# Tuning a helical minibinder against RsfS

The target was RsfS from Aeromonadales, a ribosomal silencing factor. Its site combined a largely hydrophobic strand surface, edged by acidic residues, with neighbouring helices and loops. The minibinder lay against it with its second and third helices. All structures and outcomes here were computed, and no affinity was measured.

Target sequence, possibly a single domain: MIINTTNEFDTTAKLQEAAIRSLESSKALDIIAIDVKEHSSITDTMLICTGTSNRHVCAIADRLVDYLAKHGIHGVEVDGTAEGKWVLADLGNVMVHIMQDEARQRYQLENLYRCMAAGIDEQ

Starting binder: RRRRRVSRRRLRRAQRRARAELAEAYEEVGPERRFRALIRAGPRLLRRVEEEAEEEEDDEEVVQTLIRGVLAVLLEFLRRLARQQQ

Co-folded model of the target and the binder:
Amino acid sequence: MIINTTNEFDTTAKLQEAAIRSLESSKALDIIAIDVKEHSSITDTMLICTGTSNRHVCAIADRLVDYLAKHGIHGVEVDGTAEGKWVLADLGNVMVHIMQDEARQRYQLENLYRCMAAGIDEQ
Amino acid sequence: RRRRRVSRRRLRRAQRRARAELAEAYEEVGPERRFRALIRAGPRLLRRVEEEAEEEEDDEEVVQTLIRGVLAVLLEFLRRLARQQQ
């Protein structure tokens, strides 16, 4: 459950921008954002980025959680594979997928979310 | 060298397990949280595929087929939910 004790990052745009700054600071690669607001009552944006190793993926996630906590956003939940190939950080309005390149290419989640956002079937 | 092919039986089993897990995640929460619950199930679903693939020593083509099959089930749930919200 997300607990926000500040009015900083109180819109999706501000939260998304803050998340992207944290990802960039952690040297995450190939950061993209997909607007899914029309298909969800809670989550507005899916962020997807790449880490270069399992340790890097986990570090990106940890630093994101720490960064948000320092700005009054607590209770961020992190889910993922045990090997750090794909980690999901749930920020509420924004969900962040942090993936090694191998997993990103194998799963192609950005294609799945783009199809969902466009309301068309995957071809 | 021989290419291994995913049997239809194995693919159906993976998809049935994914459907069961997604249905359970869907039922655990109220309607307003269902989209989030489905998305958060993704890593668990694919971790299971990866773990079984390693145990079976599957080649990459087999793993890709199973992954796509499971993700197709996830997409089915997401699209049903999107239509219900309209």

## Design 1

With p.Pro43Leu/p.Leu78Met, the modelled interface deteriorated, and the starting binder remained the running best. Binder residue 43 kept target Trp86 but traded Gly80 for Leu88, while the new methionine added target Tyr113. Meanwhile, binder Arg40 stopped packing against target Glu77 and Leu88. The new contacts may have come at the expense of existing ones, though neither swap was tested alone.

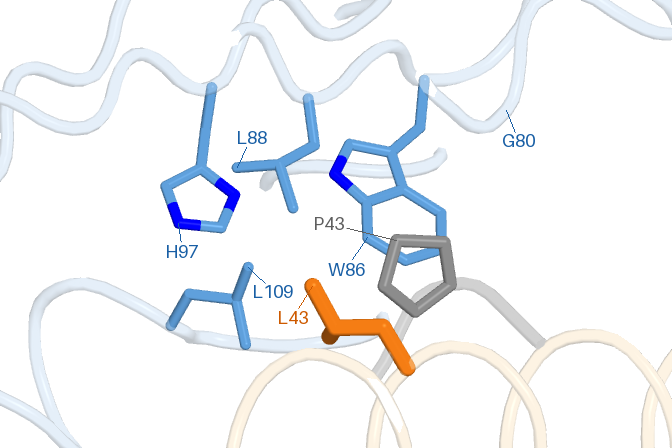
The p.Pro43Leu swap near target Trp86 and Leu88, with the old side chain gray, the new one orange and target residues blue. These views use one predicted model apiece and draw its polar contacts as dashes; a bond that most other predictions lack is treated as absent in the text.

## Design 2

The pair p.Glu60Asp/p.Arg79Leu improved the modelled interface and was carried forward. Binder Arg79 had hydrogen-bonded to the target backbone and formed a salt bridge with target Asp121. Leucine instead lay against target Met116, Gly119 and Asp121, suggesting that nonpolar packing suited this spot. The shorter binder Asp60 lost the salt bridge to target Arg106.

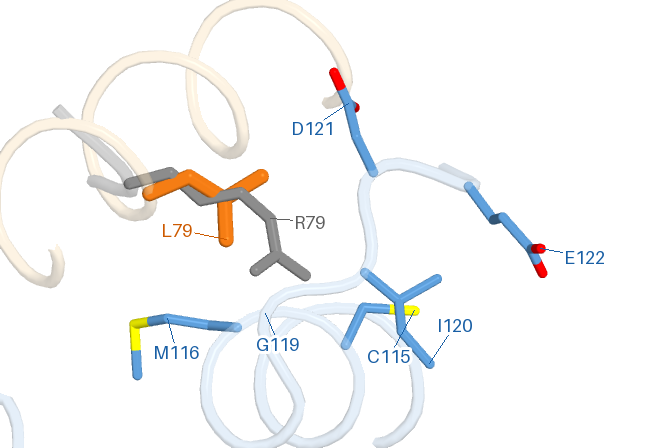
The p.Arg79Leu swap beside target Met116, Gly119 and Asp121.

## Design 3

After p.Glu32Thr/p.Ala72Gln, the modelled interface was essentially unchanged, so neither swap was kept. Binder residue 32 retained its backbone hydrogen bond to target Ser41 but lost Ile42. Binder Gln72 gained hydrogen bonds to target Asp121, where alanine had made no lasting contact. The gain and loss may have cancelled, or both may have mattered little.

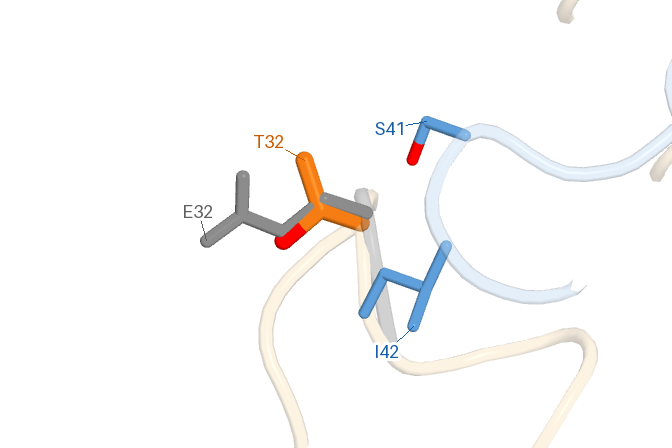
The p.Glu32Thr swap beside target Ser41 and Ile42.

## Design 4

Under p.Glu50Lys/p.Leu75Phe, the modelled interface deteriorated sharply, and the binder could not be placed reliably. Binder Glu50 had hydrogen-bonded to target Tyr107, and binder Leu75 had nestled against target Leu112, Cys115 and Met116. A positive charge near target Arg106 or an oversized ring could have been responsible. Both swaps were dropped.

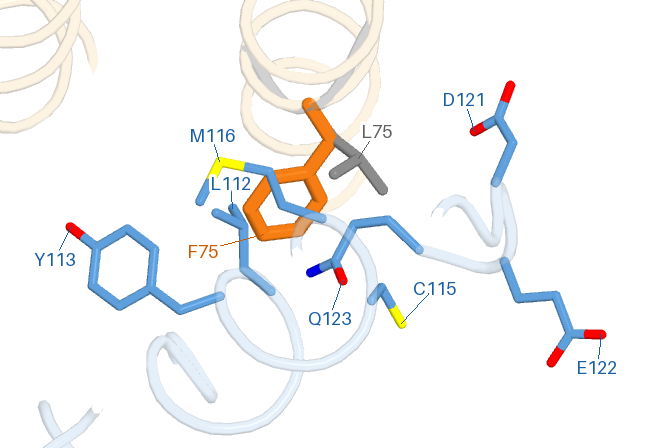
The p.Leu75Phe swap, overlaid on the earlier pose, near target Leu112, Cys115 and Met116.

## Design 5

On its own, p.Pro43Thr improved the modelled interface, giving a new running best. Threonine kept proline's contact with target Trp86 and gave up Gly80. Target Asp79 switched its salt bridge from binder Arg40 to Arg47. Proline lacks the backbone NH that helices use for hydrogen bonding, so replacing it may have helped helix 2 settle, although leucine had brought no net gain alongside another swap.

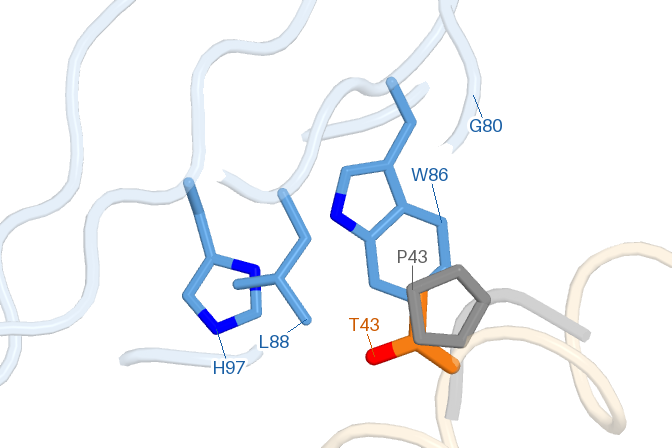
The p.Pro43Thr swap near target Gly80 and Trp86.

## Design 6

Next came p.Ile39Val/p.Arg47Lys/p.Asp58Leu/p.Leu74Trp, which improved the modelled interface and became the running best. Binder Leu74 had only grazed target Leu112, whereas tryptophan covered both Leu109 and Leu112. Binder Val39 added target Met46 and Leu88 to isoleucine's contacts. Binder Lys47 held target Trp86 but lost the Asp79 salt bridge, and binder Leu58 stayed off the interface. Broader hydrophobic coverage plausibly helped, but no single swap could be credited.

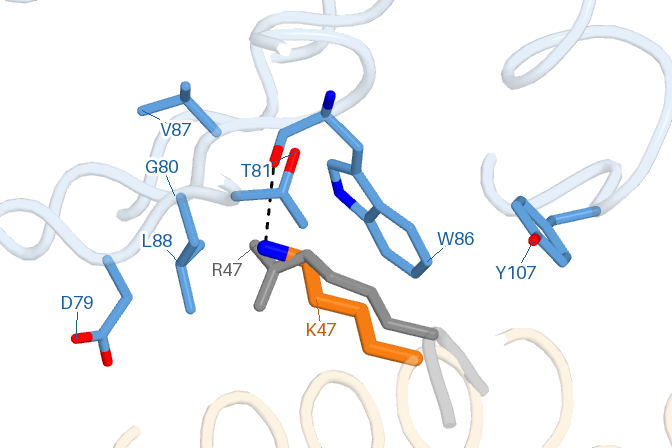
The p.Arg47Lys swap near target Asp79 and Trp86.

## Design 7

With p.Leu45Ile/p.Lys47Phe/p.Asp60Glu/p.Ile67Val, the modelled interface held level, and the running best stood. Binder Phe47 lost lysine's hydrogen bond to the target Trp86 backbone but spread across Asp79, Gly80 and Thr81, perhaps an even trade. Binder residues 60 and 67 kept their partners, and residue 45 still had none.

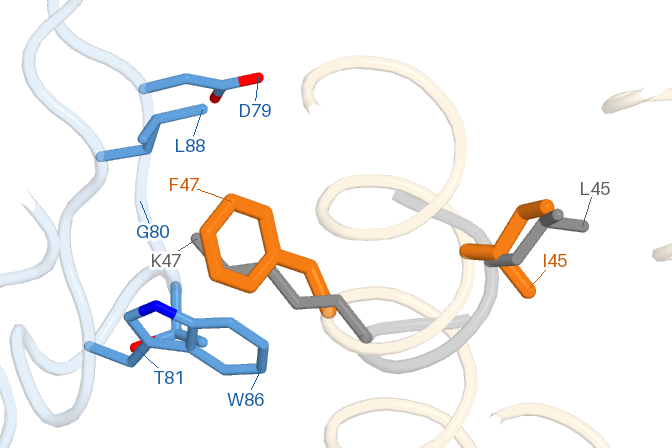
The p.Lys47Phe/p.Leu45Ile swaps, with target Asp79, Thr81 and Trp86.

## Design 8

The combination p.Lys47Gln/p.Val63Ile/p.Leu71Ala/p.Gln85Asn made the modelled interface deteriorate and was discarded. Binder Gln47 preserved lysine's contacts, Ile63 remained marginal, and Asn85 gained a hydrogen bond to the target His39 backbone. However, binder Ala71 no longer brushed target Tyr107 or Leu109, and binder Phe35 lost target Tyr113. Thinner packing may have outweighed the new polar contacts.

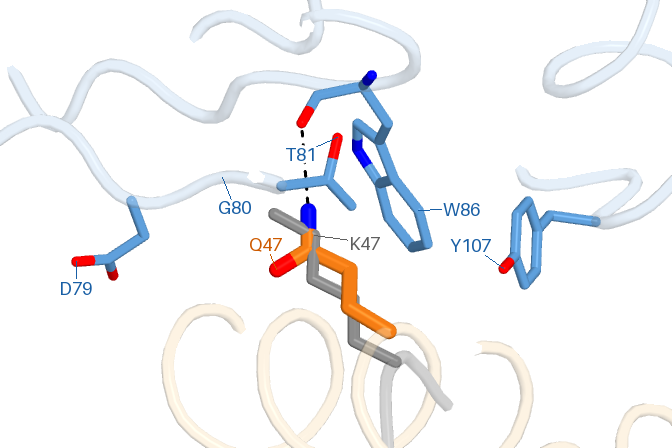
The p.Lys47Gln swap beside target Trp86.

## Design 9

The single swap p.Phe35Leu left the modelled interface about the same and was not adopted. Leucine kept target Asp44, Met46 and Met116, added Lys37, and lost Val36, Met95 and Tyr113. A smaller hydrophobic side chain apparently sufficed here.

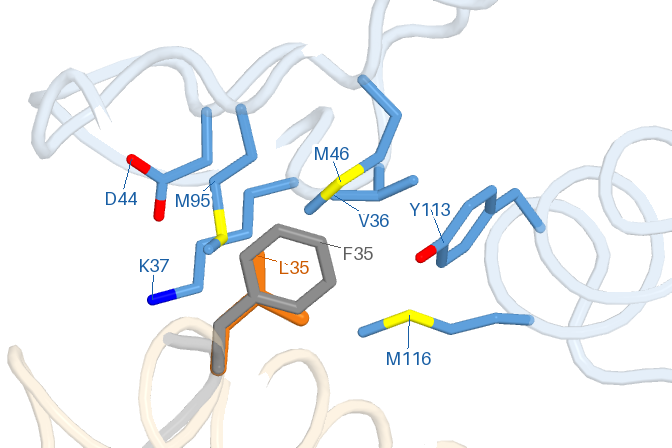
The p.Phe35Leu swap among target Asp44, Met46 and Met116.

## Design 10

Following p.Arg36Lys/p.Val39Leu/p.Glu50Ser/p.Leu75Phe, the modelled interface deteriorated severely, leaving no trustworthy pose and nothing to carry forward. Serine could not reproduce binder Glu50's salt bridge to target Arg106, while larger side chains at binder positions 39 and 75 may have crowded their hydrophobic patches. As in design 4, positions 50 and 75 changed together, so their effects could not be separated.

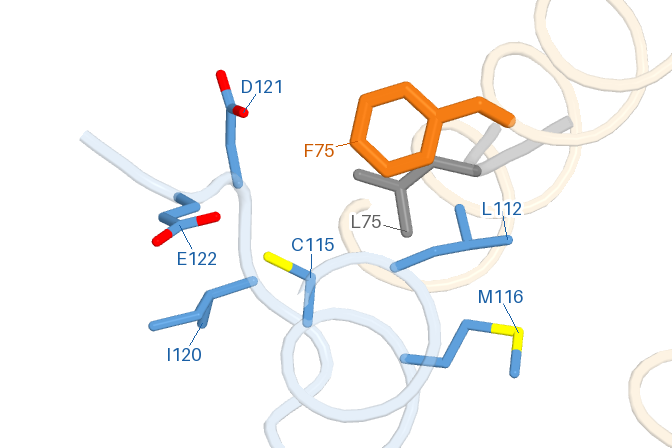
The p.Leu75Phe swap near target Leu112, Cys115 and Asp121.

## Design 11

With p.Arg36Tyr/p.Val39Leu/p.Leu71Glu/p.Ala82Arg, the modelled interface deteriorated steeply, and the set was rejected. The binder's placement was uncertain, so only the old contacts offered clues. Tyrosine removed the charge that paired binder Arg36 with target Asp90. Binder positions 71 and 82 acquired charges beside target Leu112 and Met116, respectively, probably a poor match for those nonpolar neighbours.

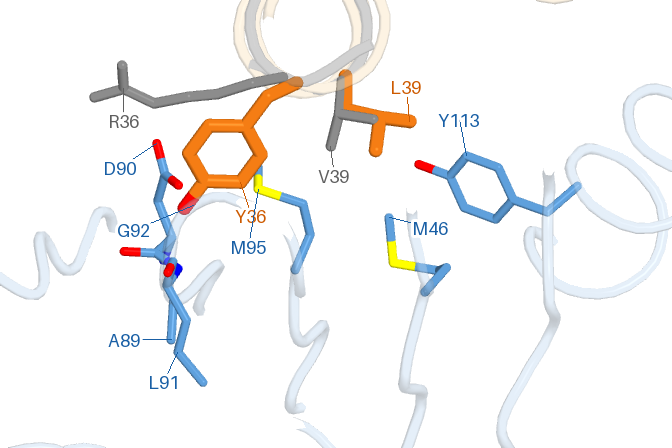
The p.Val39Leu/p.Arg36Tyr swaps, overlaid on the earlier pose, near target Met46, Asp90 and Met95.

## Design 12

The swaps p.Phe35Ser/p.Arg40Thr/p.Leu46Phe/p.Gln86Leu caused the modelled interface to deteriorate greatly, and none was kept. No dependable complex emerged. Binder Phe35 had filled a hydrophobic patch, and binder Arg40 had formed salt bridges with target Glu77 and Asp90. Small polar replacements probably did neither job, and binder Phe46 may have crowded target Trp86 and Tyr107.

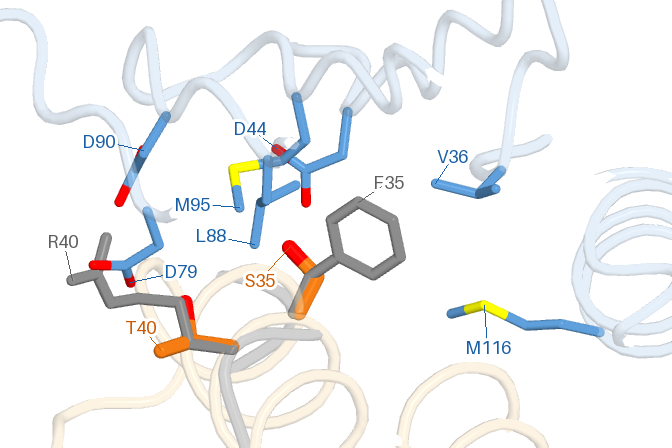
The p.Phe35Ser/p.Arg40Thr swaps, overlaid on the earlier pose, near target Val36, Asp90 and Met116.

## Design 13

After p.Asp60Glu/p.Leu71Val, the modelled interface was much as before, and the running best stayed. Either acid at binder position 60 paired with target Arg106. Binder Val71 still grazed target Leu112, though no longer Tyr107 or Leu109, suggesting that this peripheral position tolerated modest trimming.

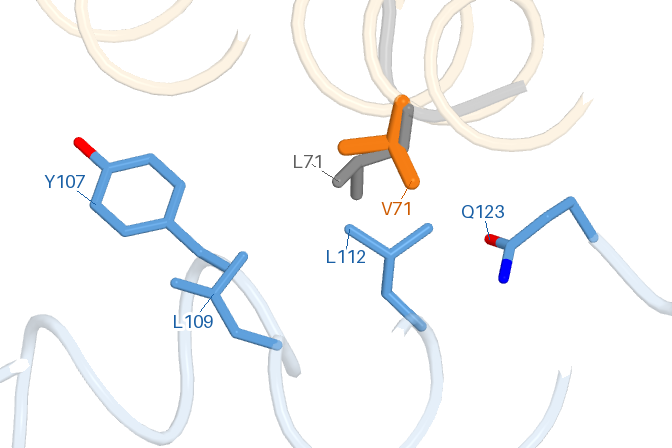
The p.Leu71Val swap near target Tyr107, Leu109 and Leu112.

## Design 14

Under p.Arg36Glu/p.Leu75Ile/p.Leu81Trp/p.Gln85Glu, the modelled interface deteriorated drastically, and the design was set aside without a credible pose. Reversing binder Arg36's charge probably turned attraction to target Asp90 into repulsion. Isoleucine's different branching may also have disturbed binder position 75 against target Leu112 and Cys115, and the other two swaps could have contributed.

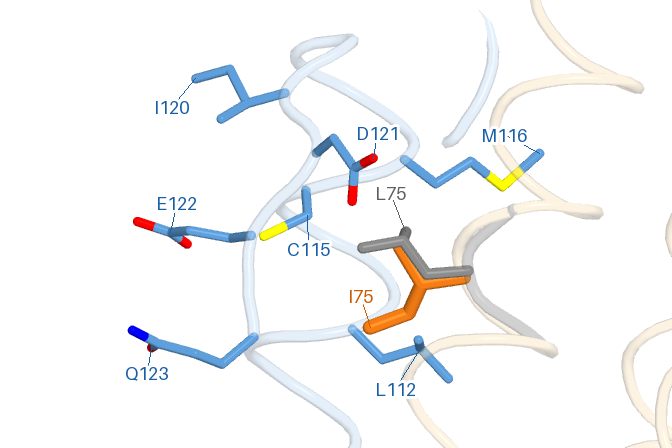
The p.Leu75Ile swap, overlaid on the earlier pose, near target Leu112 and Cys115.

## Design 15

Alone, p.Leu81Glu made the modelled interface deteriorate sharply, so leucine stayed. It had only skimmed target Met116, and glutamate made no lasting contact. Binder Leu75 and Leu79 both lost target Asp121, but these small changes hardly explained so large an effect. Leu81 may have supported the binder's own fold.

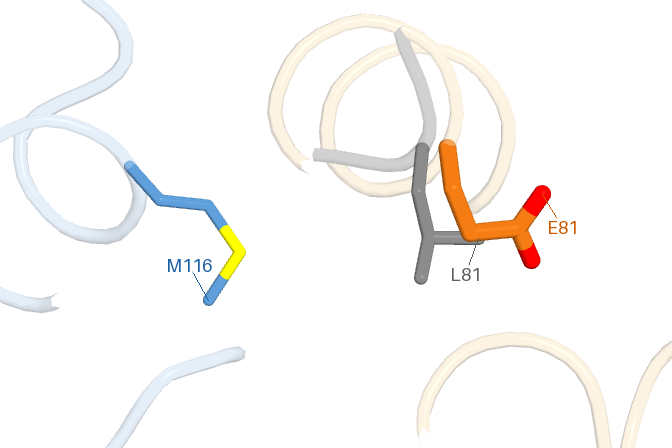
The p.Leu81Glu swap near target Met116.

## Design 16

With the reversion p.Leu79Arg, the modelled interface deteriorated, and the running best was retained. Leucine had rested against target Gly119, Ile120 and Asp121. Arginine merely brushed target Cys115 and Met116, without recovering its original salt bridge. This isolated swap supported the idea that leucine had contributed to the gain in design 2.

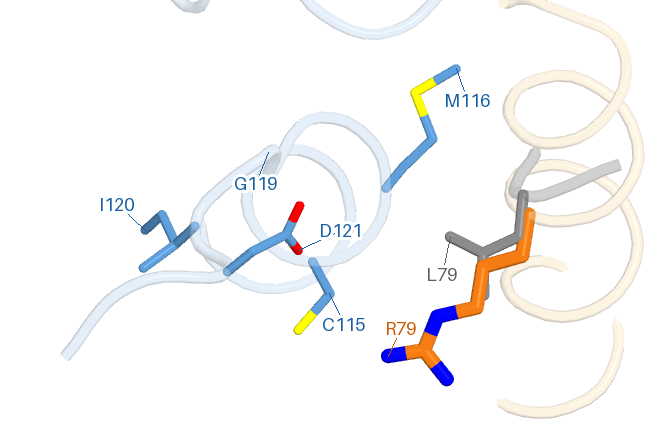
The p.Leu79Arg swap near target Gly119, Ile120 and Asp121.

## Design 17

Combining p.Phe35Tyr/p.Val39Ile/p.Lys47Arg/p.Leu78Phe made the modelled interface deteriorate severely, and all four were dropped. Binder Tyr35 lost target Val36, Met46, Met95 and Tyr113, perhaps because its hydroxyl was costly to bury. Binder Phe78 traded target Leu112 for Tyr113. Binder Ile39 kept valine's partners and Arg47 regained the salt bridge to target Asp79, making the aromatic swaps the likelier causes.

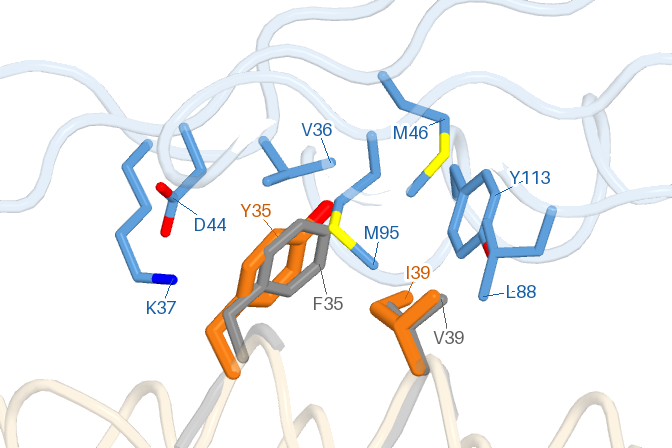
The p.Phe35Tyr/p.Val39Ile swaps among target Met46, Met95 and Tyr113.

## Design 18

After p.Trp74Asp, the modelled interface deteriorated, so tryptophan remained. Aspartate still touched target Leu112 but lost Leu109. A small, charged side chain was probably poor cover for two leucines.

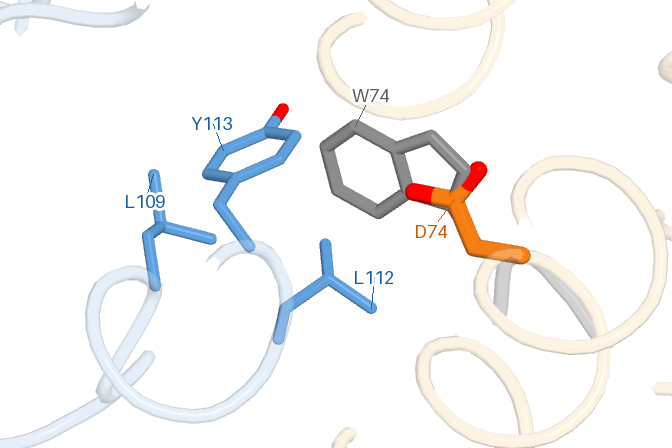
The p.Trp74Asp swap beside target Leu109 and Leu112.

## What the predictions favored

Design 6 was the overall best, with a confidently modelled interface that had improved greatly over the start. It carried p.Ile39Val/p.Pro43Thr/p.Arg47Lys/p.Asp58Leu/p.Glu60Asp/p.Leu74Trp/p.Arg79Leu.

Final binder: RRRRRVSRRRLRRAQRRARAELAEAYEEVGPERRFRALVRAGTRLLKRVEEEAEEEELDDEVVQTLIRGVLAVWLEFLLRLARQQQ

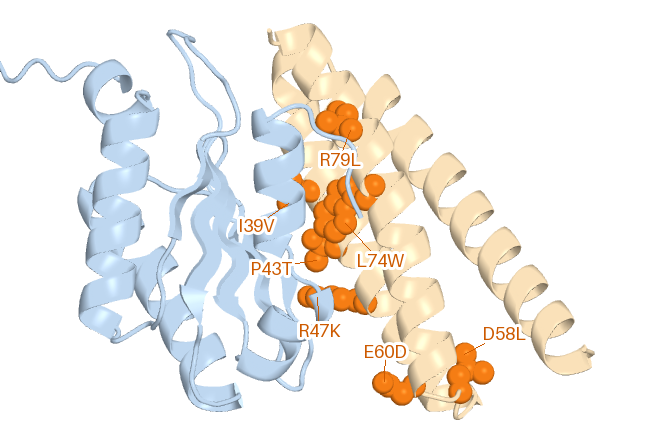
The final complex, with the target pale blue, the binder pale orange and side chains changed from the start as orange spheres.

The predictions favored a hydrophobic centre. On binder helix 2, that meant phenylalanine or leucine at 35 and a compact nonpolar residue at 39, both against target Met46, with threonine preferred to proline at 43, beside target Trp86. On helix 3, binder Trp74 covered target Leu109 and Leu112, while binder Leu75, Leu78 and Leu79 followed the target surface from Leu112 to Asp121.

Around that centre, the favored designs matched charges: binder Arg36 and Arg40 faced the acidic patch of target Glu77 and Asp90, while binder Glu50 and either acid at 60 faced target Arg106. These positions were only ever changed alongside others, so their individual importance remained uncertain.

The clearest things to avoid were aspartate at binder position 74, arginine at 79 and glutamate at 81, each disfavored on its own. Combined swaps also cautioned against polar groups at 35, reshaping Leu75 and removing the complementary charges.